Scientist: Our nanobody covers a patch of the bacteriophage regulatory protein CI where hydrophobic strand residues lie among charged and polar neighbours.

The target sequence is: MEILHSVEYAPAEARHMFDGRKAENIRIINVRGDSMSGTIEPGDLLFVDISVKSFDGDGIYAFLYDDTAHVKRLQKMKDKLLVISDNKSYAAWDPIEKDEMNRVFVFGKVIGSMPQTYRKHG

The starting binder is: QVQLQESGGGLVQPGGSLRLSCAASGFTFSDYDMSWVRQAPGEGREWVSSILSRGGYTYYADSVKGRFTIARDNVKNTLYLLMDSLKSDDTAVYYCARNSFDTLTLSWGQGTQVTVSS

Computed backbone of the complex, before any changes:
């Protein structure tokens, strides 16, 4: 399980920070797992554009595969969809074939991330 | 507990129209984004449309754009799918789904059959 915390809506005043995307389409989620370490660290906040409901180009997506949630890099290769963990200690997935694409439900595309606020107590 | 009950399916001719309804209970309906998902015989599930809890924004799969309209009534706790210009490829069981972003899960109803045949 890669999700830690409740969803927040992005503020409307931050619209320009989302590269022309509508702020109301952006959700903020936390990541618990480490499968994307090197790119997204456990505890990072992810900004997810939920208007993206299918693969629309190489990038990081929040999606279900057979009803199990994942945050992974998706890449089109010919007629297949590669599912890549940026943490290379994770085993590669077999590519998702064209006839298996219906097993994927895209929640949205991860357009950015940031670490959580650090608090020092001494 | 989440309960979703779809209705309004049936047999229609190509070019016909149907209105699907989904009665929701067991949660605060107005707080959740909602989706329609369909499953044709022998196929996996296909996302059809979503409507956000805020702003009234709607999204559609390319295969249904311009023909289907998603709507919600937060007073009646009901989600709708208005389907026009139906094609045989629209034949499927249609499921109402609640999107839970905090767990990245979908909660499903029982489905309603839509059959489009000449």
């Amino acid at each position: 399980m890669e999700i830690l915390h409740s969803v927040e809506y992005a503020p409307a005043e931050a619209r320009h920070m989302f590269d022309g995307r509508k702020a109301e389409n952006i959700r903020i989620i936390n990541v618990r797992g480490d499968s994307m370490s090197g790119t997204i660290e456990p505890g990072d906040l992810l900004f997810v554009d939920i208007s993206v409901k299918s693969f629309d180009g190489d990038g990081i997506y929040a999606f279900l595969y057979d009803d199990t949630a994942h945050v992974k890099r998706l890449q089109k290769m010919k007629d297949k969809l590669l599912v890549i963990s940026d943490n290379k200690s994770y085993a590669a997935w077999d590519p998702i074939e064209k006839d298996e694409m219906n097993r994927v439900f895209v929640f949205g595309k991860v357009i950015g991330s940031m670490p959580q606020t650090y608090r020092k107590h001494g | 507990q989440v309960q979703l009950q779809e209705s309004g399916g049936g047999l229609v001719q190509p070019g016909g129209s149907l209105r699907l309804s989904c009665a929701a209970s067991g949660f605060t309906f107005s707080d959740y984004d909602m989706s329609w998902v369909r499953q044709a015989p022998g196929e996996g599930r296909e996302w059809v449309s979503s409507i956000l809890s805020r702003g009234g924004y709607t999204y559609y799969a390319d295969s249904v754009k311009g023909r289907f309209t998603i709507a919600r009534d937060n007073v009646k706790n009901t989600l709708y799918l208005l389907m026009d210009s139906l094609k045989s490829d629209d034949t499927a069981v249609y499921y109402c789904a609640r999107n839970s972003f905090d767990t990245l899960t979908l909660s499903w109803g029982q489905g309603t059959q839509v059959t489009v045949s000449s």

What holds them together?

Colleague: Every structure and outcome here comes from computation, not from experiment. Numbering runs sequentially along each chain, with no antibody scheme. The binder's CDR3 loop sets Phe101, Leu104 and Leu106 around target Phe107. In CDR2, Leu52 rests on target Ile50 and Tyr59 on target Ser51, while framework Trp47 covers target Lys53 and Phe105.

Scientist: How does the first trial, D31S/R54H/Y57D/N99E, alter the way the binder recognises the target?

Colleague: Predicted recognition improves, so this becomes the parent sequence for subsequent swaps. Binder Asp57 forms a salt bridge with target Lys22, where tyrosine only packed. Glu99 turns a glancing contact with target Lys53 into another bridge. Binder positions 31 and 54 leave target Tyr9, and Asp33 loses its bridge to target Arg27. Pairing acids with lysines plausibly helps, but no swap is isolated.

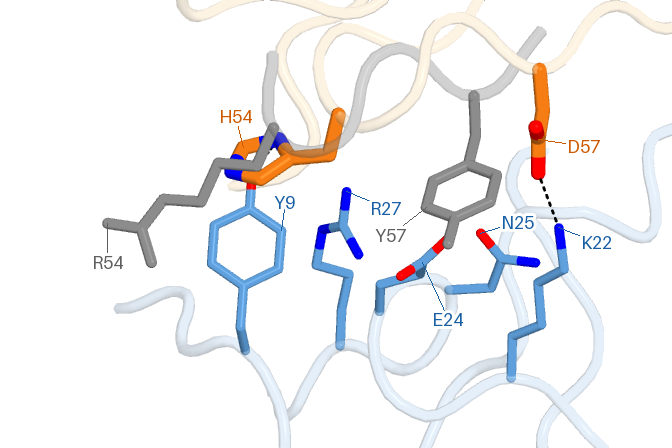
Y57D and R54H near target Tyr9, Lys22 and Arg27, with old side chains gray, new ones orange and target residues blue. Only one of the repeated predictions is pictured each time, with dashes for its possible hydrogen bonds; only those that persist from model to model count as bonds in the text.

Scientist: Does E99H/T103G hurt or help binding?

Colleague: Neither, by prediction, so the parent sequence stays. Binder His99 still lies against target Phe105 but gives up the Lys53 bridge, and Gly103 grazes target Ala69. Binder Trp47 gains a backbone hydrogen bond with target Asn102. Either that bridge is dispensable or other changes offset its loss.

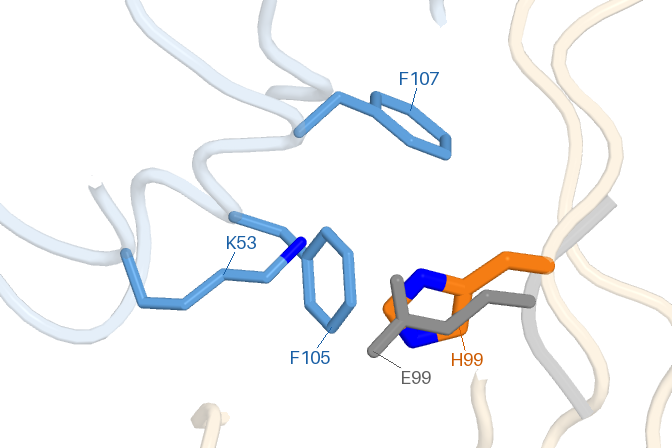
E99H beside target Lys53, Phe105 and Phe107.

Scientist: I'm thinking about D102L/L104W. Is it worth it?

Colleague: Probably not; binding is predicted to fall sharply. Binder position 102 moves from target Val7 to Glu2. Trp104 keeps leucine's contacts with target Ala69 and Phe107 and reaches Ile29, Ala62, His70 and Val71. Broader contact need not mean a better fit: tryptophan may be too large, or the lost aspartate may matter.

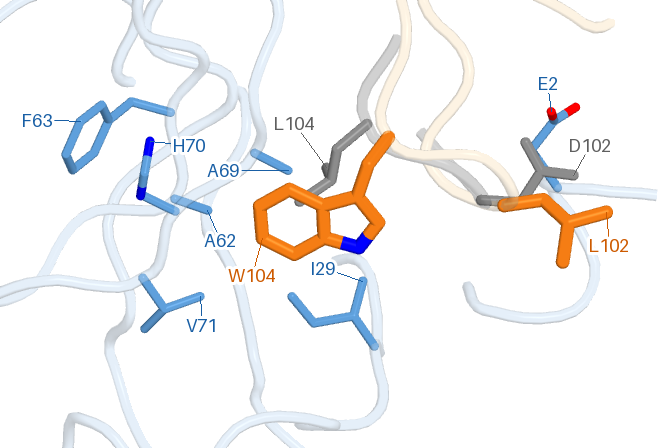
L104W and D102L with target Glu2, Ile29, Ala69 and Val71.

Scientist: If the parent sequence acquires F101I, which way does binding move?

Colleague: Upward, the prediction says, and the swap is carried forward. Binder Ile101 keeps target Arg27, Ile50 and Phe107 while releasing Val7, Ile29 and Val48. Binder His54 gains hydrogen bonds to target Asn25 and the Glu24 backbone. A smaller, branched hydrophobe may let the neighbouring loop settle more comfortably.

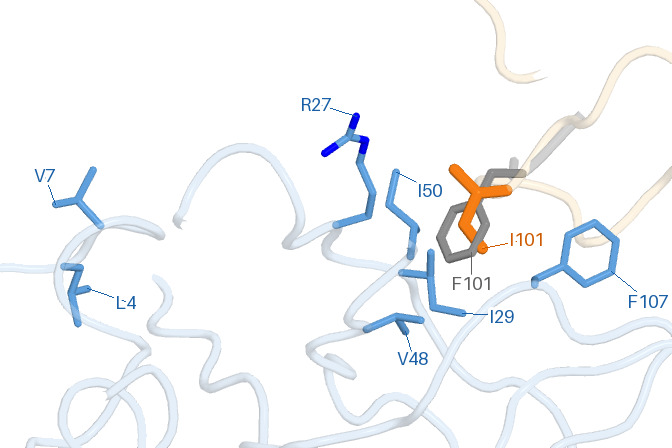
F101I among target Arg27, Ile29, Val48, Ile50 and Phe107.

Scientist: What does S31D/H54S/E99R/T105S do to recognition?

Colleague: Predicted recognition worsens greatly. No reliable binding arrangement emerges, so the new contacts are unknown. Binder Arg99 would put a positive charge where glutamate paired with target Lys53, and Ser54 removes the ring that lay against target Glu24 and Asn25. Either could contribute.

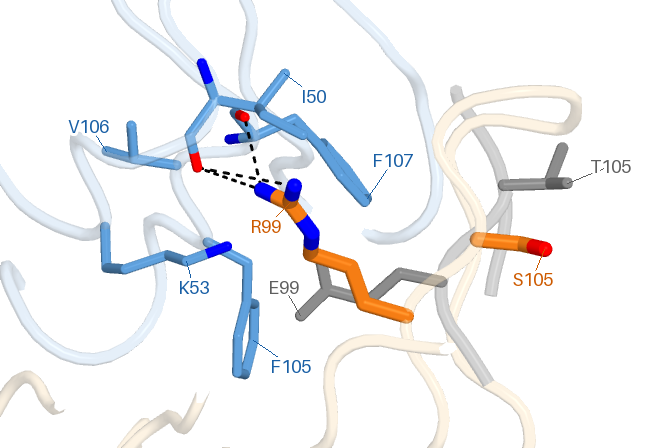
E99R and T105S with target Lys53, Phe105 and Phe107.

Scientist: Tell me whether S100D hurts or helps.

Colleague: Neither; predicted binding is about level, and the swap is not kept. Serine and aspartate both just skim target Phe107, so the new charge finds no partner. Binder His54 loses its hydrogen bonds to target Glu24 and Asn25, which suggests those bonds alone are not decisive.

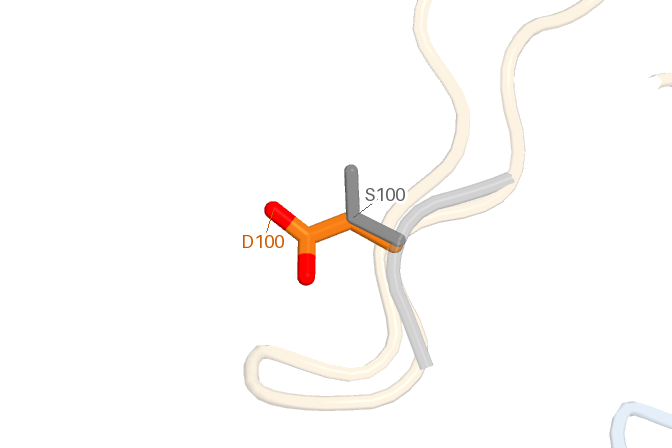
S100D on the binder, with no target residue near enough to draw.

Scientist: Would L52D be worth making?

Colleague: Probably not, as weaker binding is expected. Binder Leu52 covers target Ile50, whereas aspartate makes no lasting contact, and binder His54 also loses its hold on target Glu24 and its bond to Asn25. A short, charged side chain is presumably a poor cover for an isoleucine.

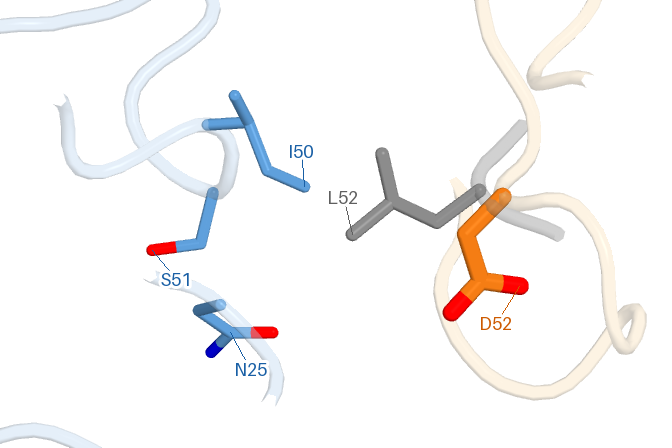
L52D near target Asn25, Ile50 and Ser51.

Scientist: Suppose the parent sequence takes on L104D. Where does binding go?

Colleague: Steeply downward, by prediction. Binder Leu104 nestles among target Ile29, Ala62, Ala69 and Phe107, while aspartate only brushes Ala69. The likely cost is lost hydrophobic packing, in a hollow ill suited to a charge. Binder Asp33 regains its bridge to target Arg27 without rescuing the design.

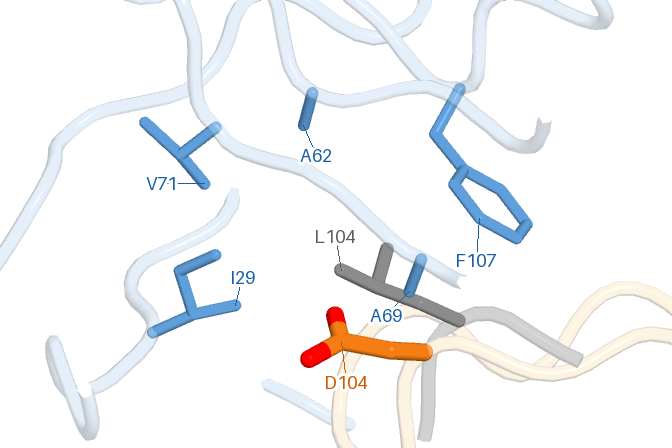
L104D among target Ile29, Ala62, Ala69 and Phe107.

Scientist: How does recognition respond to Y59E/L104Y?

Colleague: It is predicted to worsen greatly. Binder Glu59 keeps tyrosine's contact with target Lys53 but loses Ser51. Tyr104 gives up target Ala62, adds Arg32 and Val71, and hydrogen-bonds to the Asn30 backbone. Those contacts look reasonable, and this trial alone cannot divide the loss between the swaps.

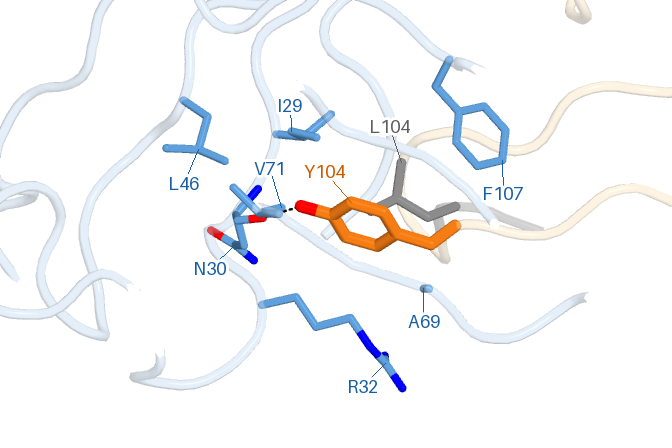
L104Y with target Ile29, Asn30, Arg32 and Val71.

Scientist: Does L52R/Y59L/L104D/L106I help or hurt?

Colleague: It hurts predicted binding badly, and the binder cannot be placed with confidence. All four original side chains packed against the target. L104D is already predicted to be very costly alone and may be enough, so we learn little about the others.

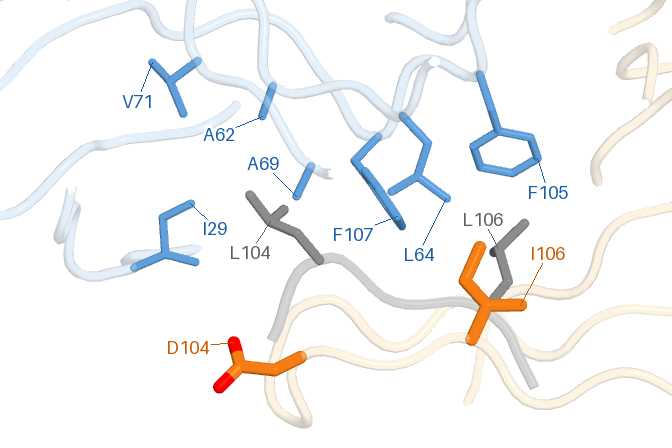
L104D and L106I laid onto the parent sequence's pose, near target Ile29, Leu64, Phe105 and Phe107.

Scientist: What about D33E/H54S/I101F/L104F? Worth it?

Colleague: Probably not; a large drop in binding is predicted. Binder Glu33 gains a bridge to target Arg27, and Phe104 keeps leucine's partners. But Ser54 loses target Glu24 and Asn25, and Phe101, despite reaching target Ile29 and Val48, undoes a favorable swap. Those two are plausible causes, though neither is isolated here.

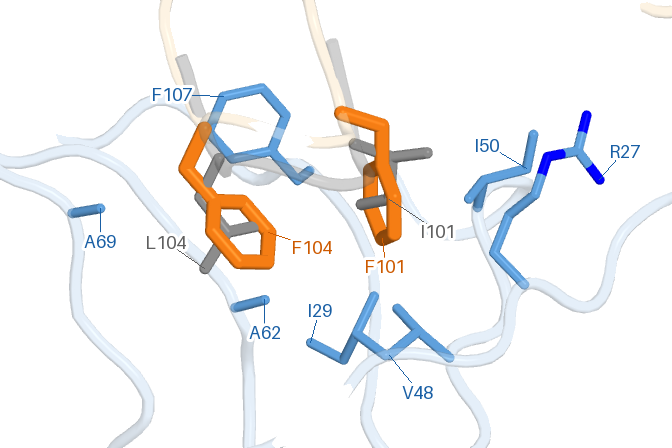
L104F and I101F with target Arg27, Ile29, Val48, Ala69 and Phe107.

Scientist: If the parent sequence gets Y59E alone, which direction does binding take?

Colleague: Downward, in the prediction. Glutamate touches target Ser51 and Lys53 just as tyrosine does. Binder Asp33 and Asp57 gain salt bridges, while His54 loses hydrogen bonds and Glu46 leaves target Asn102. The contacts offer no clear explanation, though a broad ring may cover this spot better. This swap could account for part of the Y59E/L104Y result.

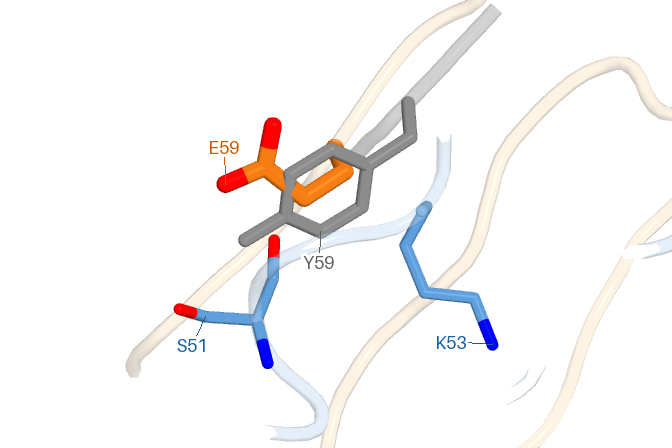
Y59E beside target Ser51 and Lys53.

Scientist: How does G55N/L104Y change recognition?

Colleague: Modelled recognition improves, and both swaps join the parent sequence. Binder Asn55 lightly meets target Glu24 and Asn25, where glycine had no stable contact. Tyr104 keeps leucine's contacts with target Ile29 and Ala69, reaches Arg32 and Val71, and again bonds to the Asn30 backbone. Binder Asp102 also gains a bond to the backbone of target Met1. A ring with a polar tip may suit this hydrophobic hollow edged by exposed backbone, although Asn55 could share the credit.

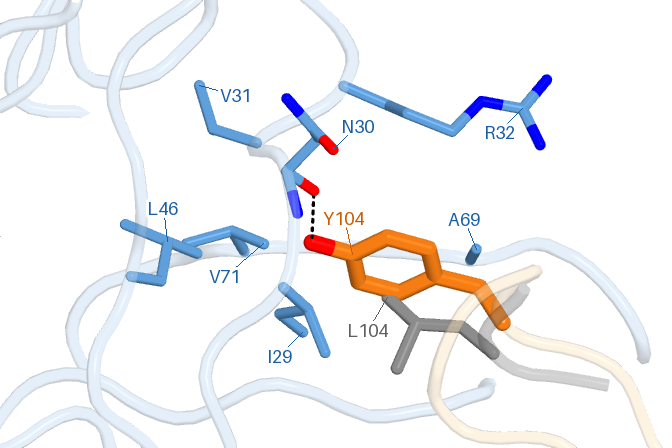
L104Y among target Ile29, Asn30, Arg32, Ala69 and Val71.

Scientist: Say whether Y32M/Y59Q/T105Y/L106K hurts or helps.

Colleague: It hurts predicted binding severely, and the binder shifts position. Its Leu106 lay against target Leu64, Phe105 and Phe107, but lysine finds no stable contact. Binder Tyr105 takes over part of that patch, Gln59 trades target Ser51 and Lys53 for a bond to Asn25, and position 32 remains unengaged. Putting a charge at a hydrophobic anchor is one likely cause.

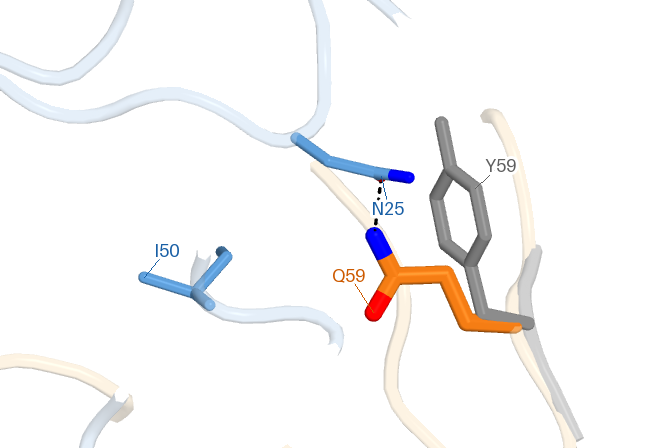
Y59Q near target Asn25 and Ile50, with the old binder laid onto the new pose.

Scientist: Is H54R/E99N/Y104F/L106F worth considering?

Colleague: Probably not; computed binding falls a long way, and the binder shifts again. Its Arg54 loses histidine's hydrogen bonds, Asn99 loses the bridge to target Lys53, and Phe104 lacks the hydroxyl to bond with target Asn30. Binder Phe106 keeps target Leu64 and Phe107 but misses Phe105. The blame cannot be pinned on one swap.

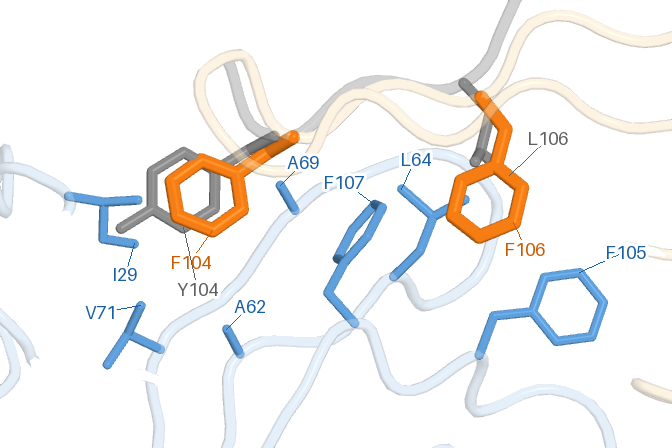
Y104F and L106F with target Ile29, Leu64, Ala69, Phe105 and Phe107.

Scientist: And if the parent sequence acquires Y32D/H54N, where does binding move?

Colleague: Far downward, according to the prediction. Binder Asn54 keeps the hydrogen bonds to target Glu24 and Asn25 but loses histidine's packing there and its bond to Arg27. Binder position 32 has no steady contact either way, and Asp102 releases target Met1. The histidine ring may matter, or the new charge at 32 may act indirectly.

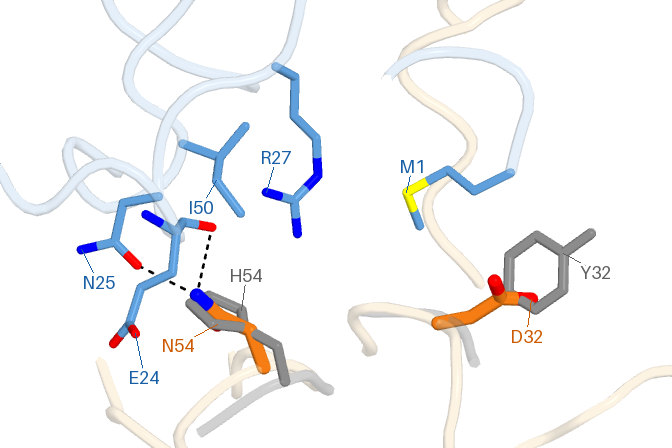
H54N and Y32D with target Met1, Glu24, Asn25 and Arg27.

Scientist: Which design is best overall?

Colleague: The one carrying D31S/R54H/G55N/Y57D/N99E/F101I/L104Y. It is predicted to bind far better than the start, with a confidently modelled interface.

Its sequence is: QVQLQESGGGLVQPGGSLRLSCAASGFTFSSYDMSWVRQAPGEGREWVSSILSHNGDTYYADSVKGRFTIARDNVKNTLYLLMDSLKSDDTAVYYCARESIDTYTLSWGQGTQVTVSS

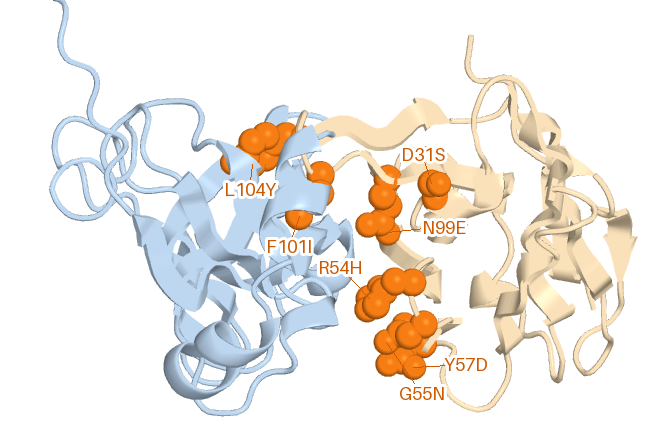
The whole final complex, with the target pale blue, the binder pale orange and side chains that differ from the start as orange spheres.

Scientist: So what does this target want from a binder?

Colleague: The predictions favor hydrophobic cover for its strands, supplied by CDR3. That means isoleucine over phenylalanine at binder position 101, against target Ile29, Val48 and Phe107, and leucine at 106, against target Leu64, Phe105 and Phe107. Binder position 104 suits leucine or, as in the best design alongside Asn55, a tyrosine that reaches the backbone of target Asn30.

Around that core, they favor keeping binder Leu52 on target Ile50 and binder Tyr59 on target Ser51 and Lys53. Binder His54 beside target Glu24 and Asn25, and binder Glu99 opposite target Lys53, are supported only by combined swaps, and histidine at 99 appears tolerated. The binder's framework also takes part, with Trp47 on target Phe105 and Arg45 paired with target Asp67, though no trial varies them.

The clearest thing to avoid is an acid in place of the packing residues at binder positions 52, 59 and 104, and probably a charge at 106. Extra salt bridges at the edge do not make up for such swaps in these predictions.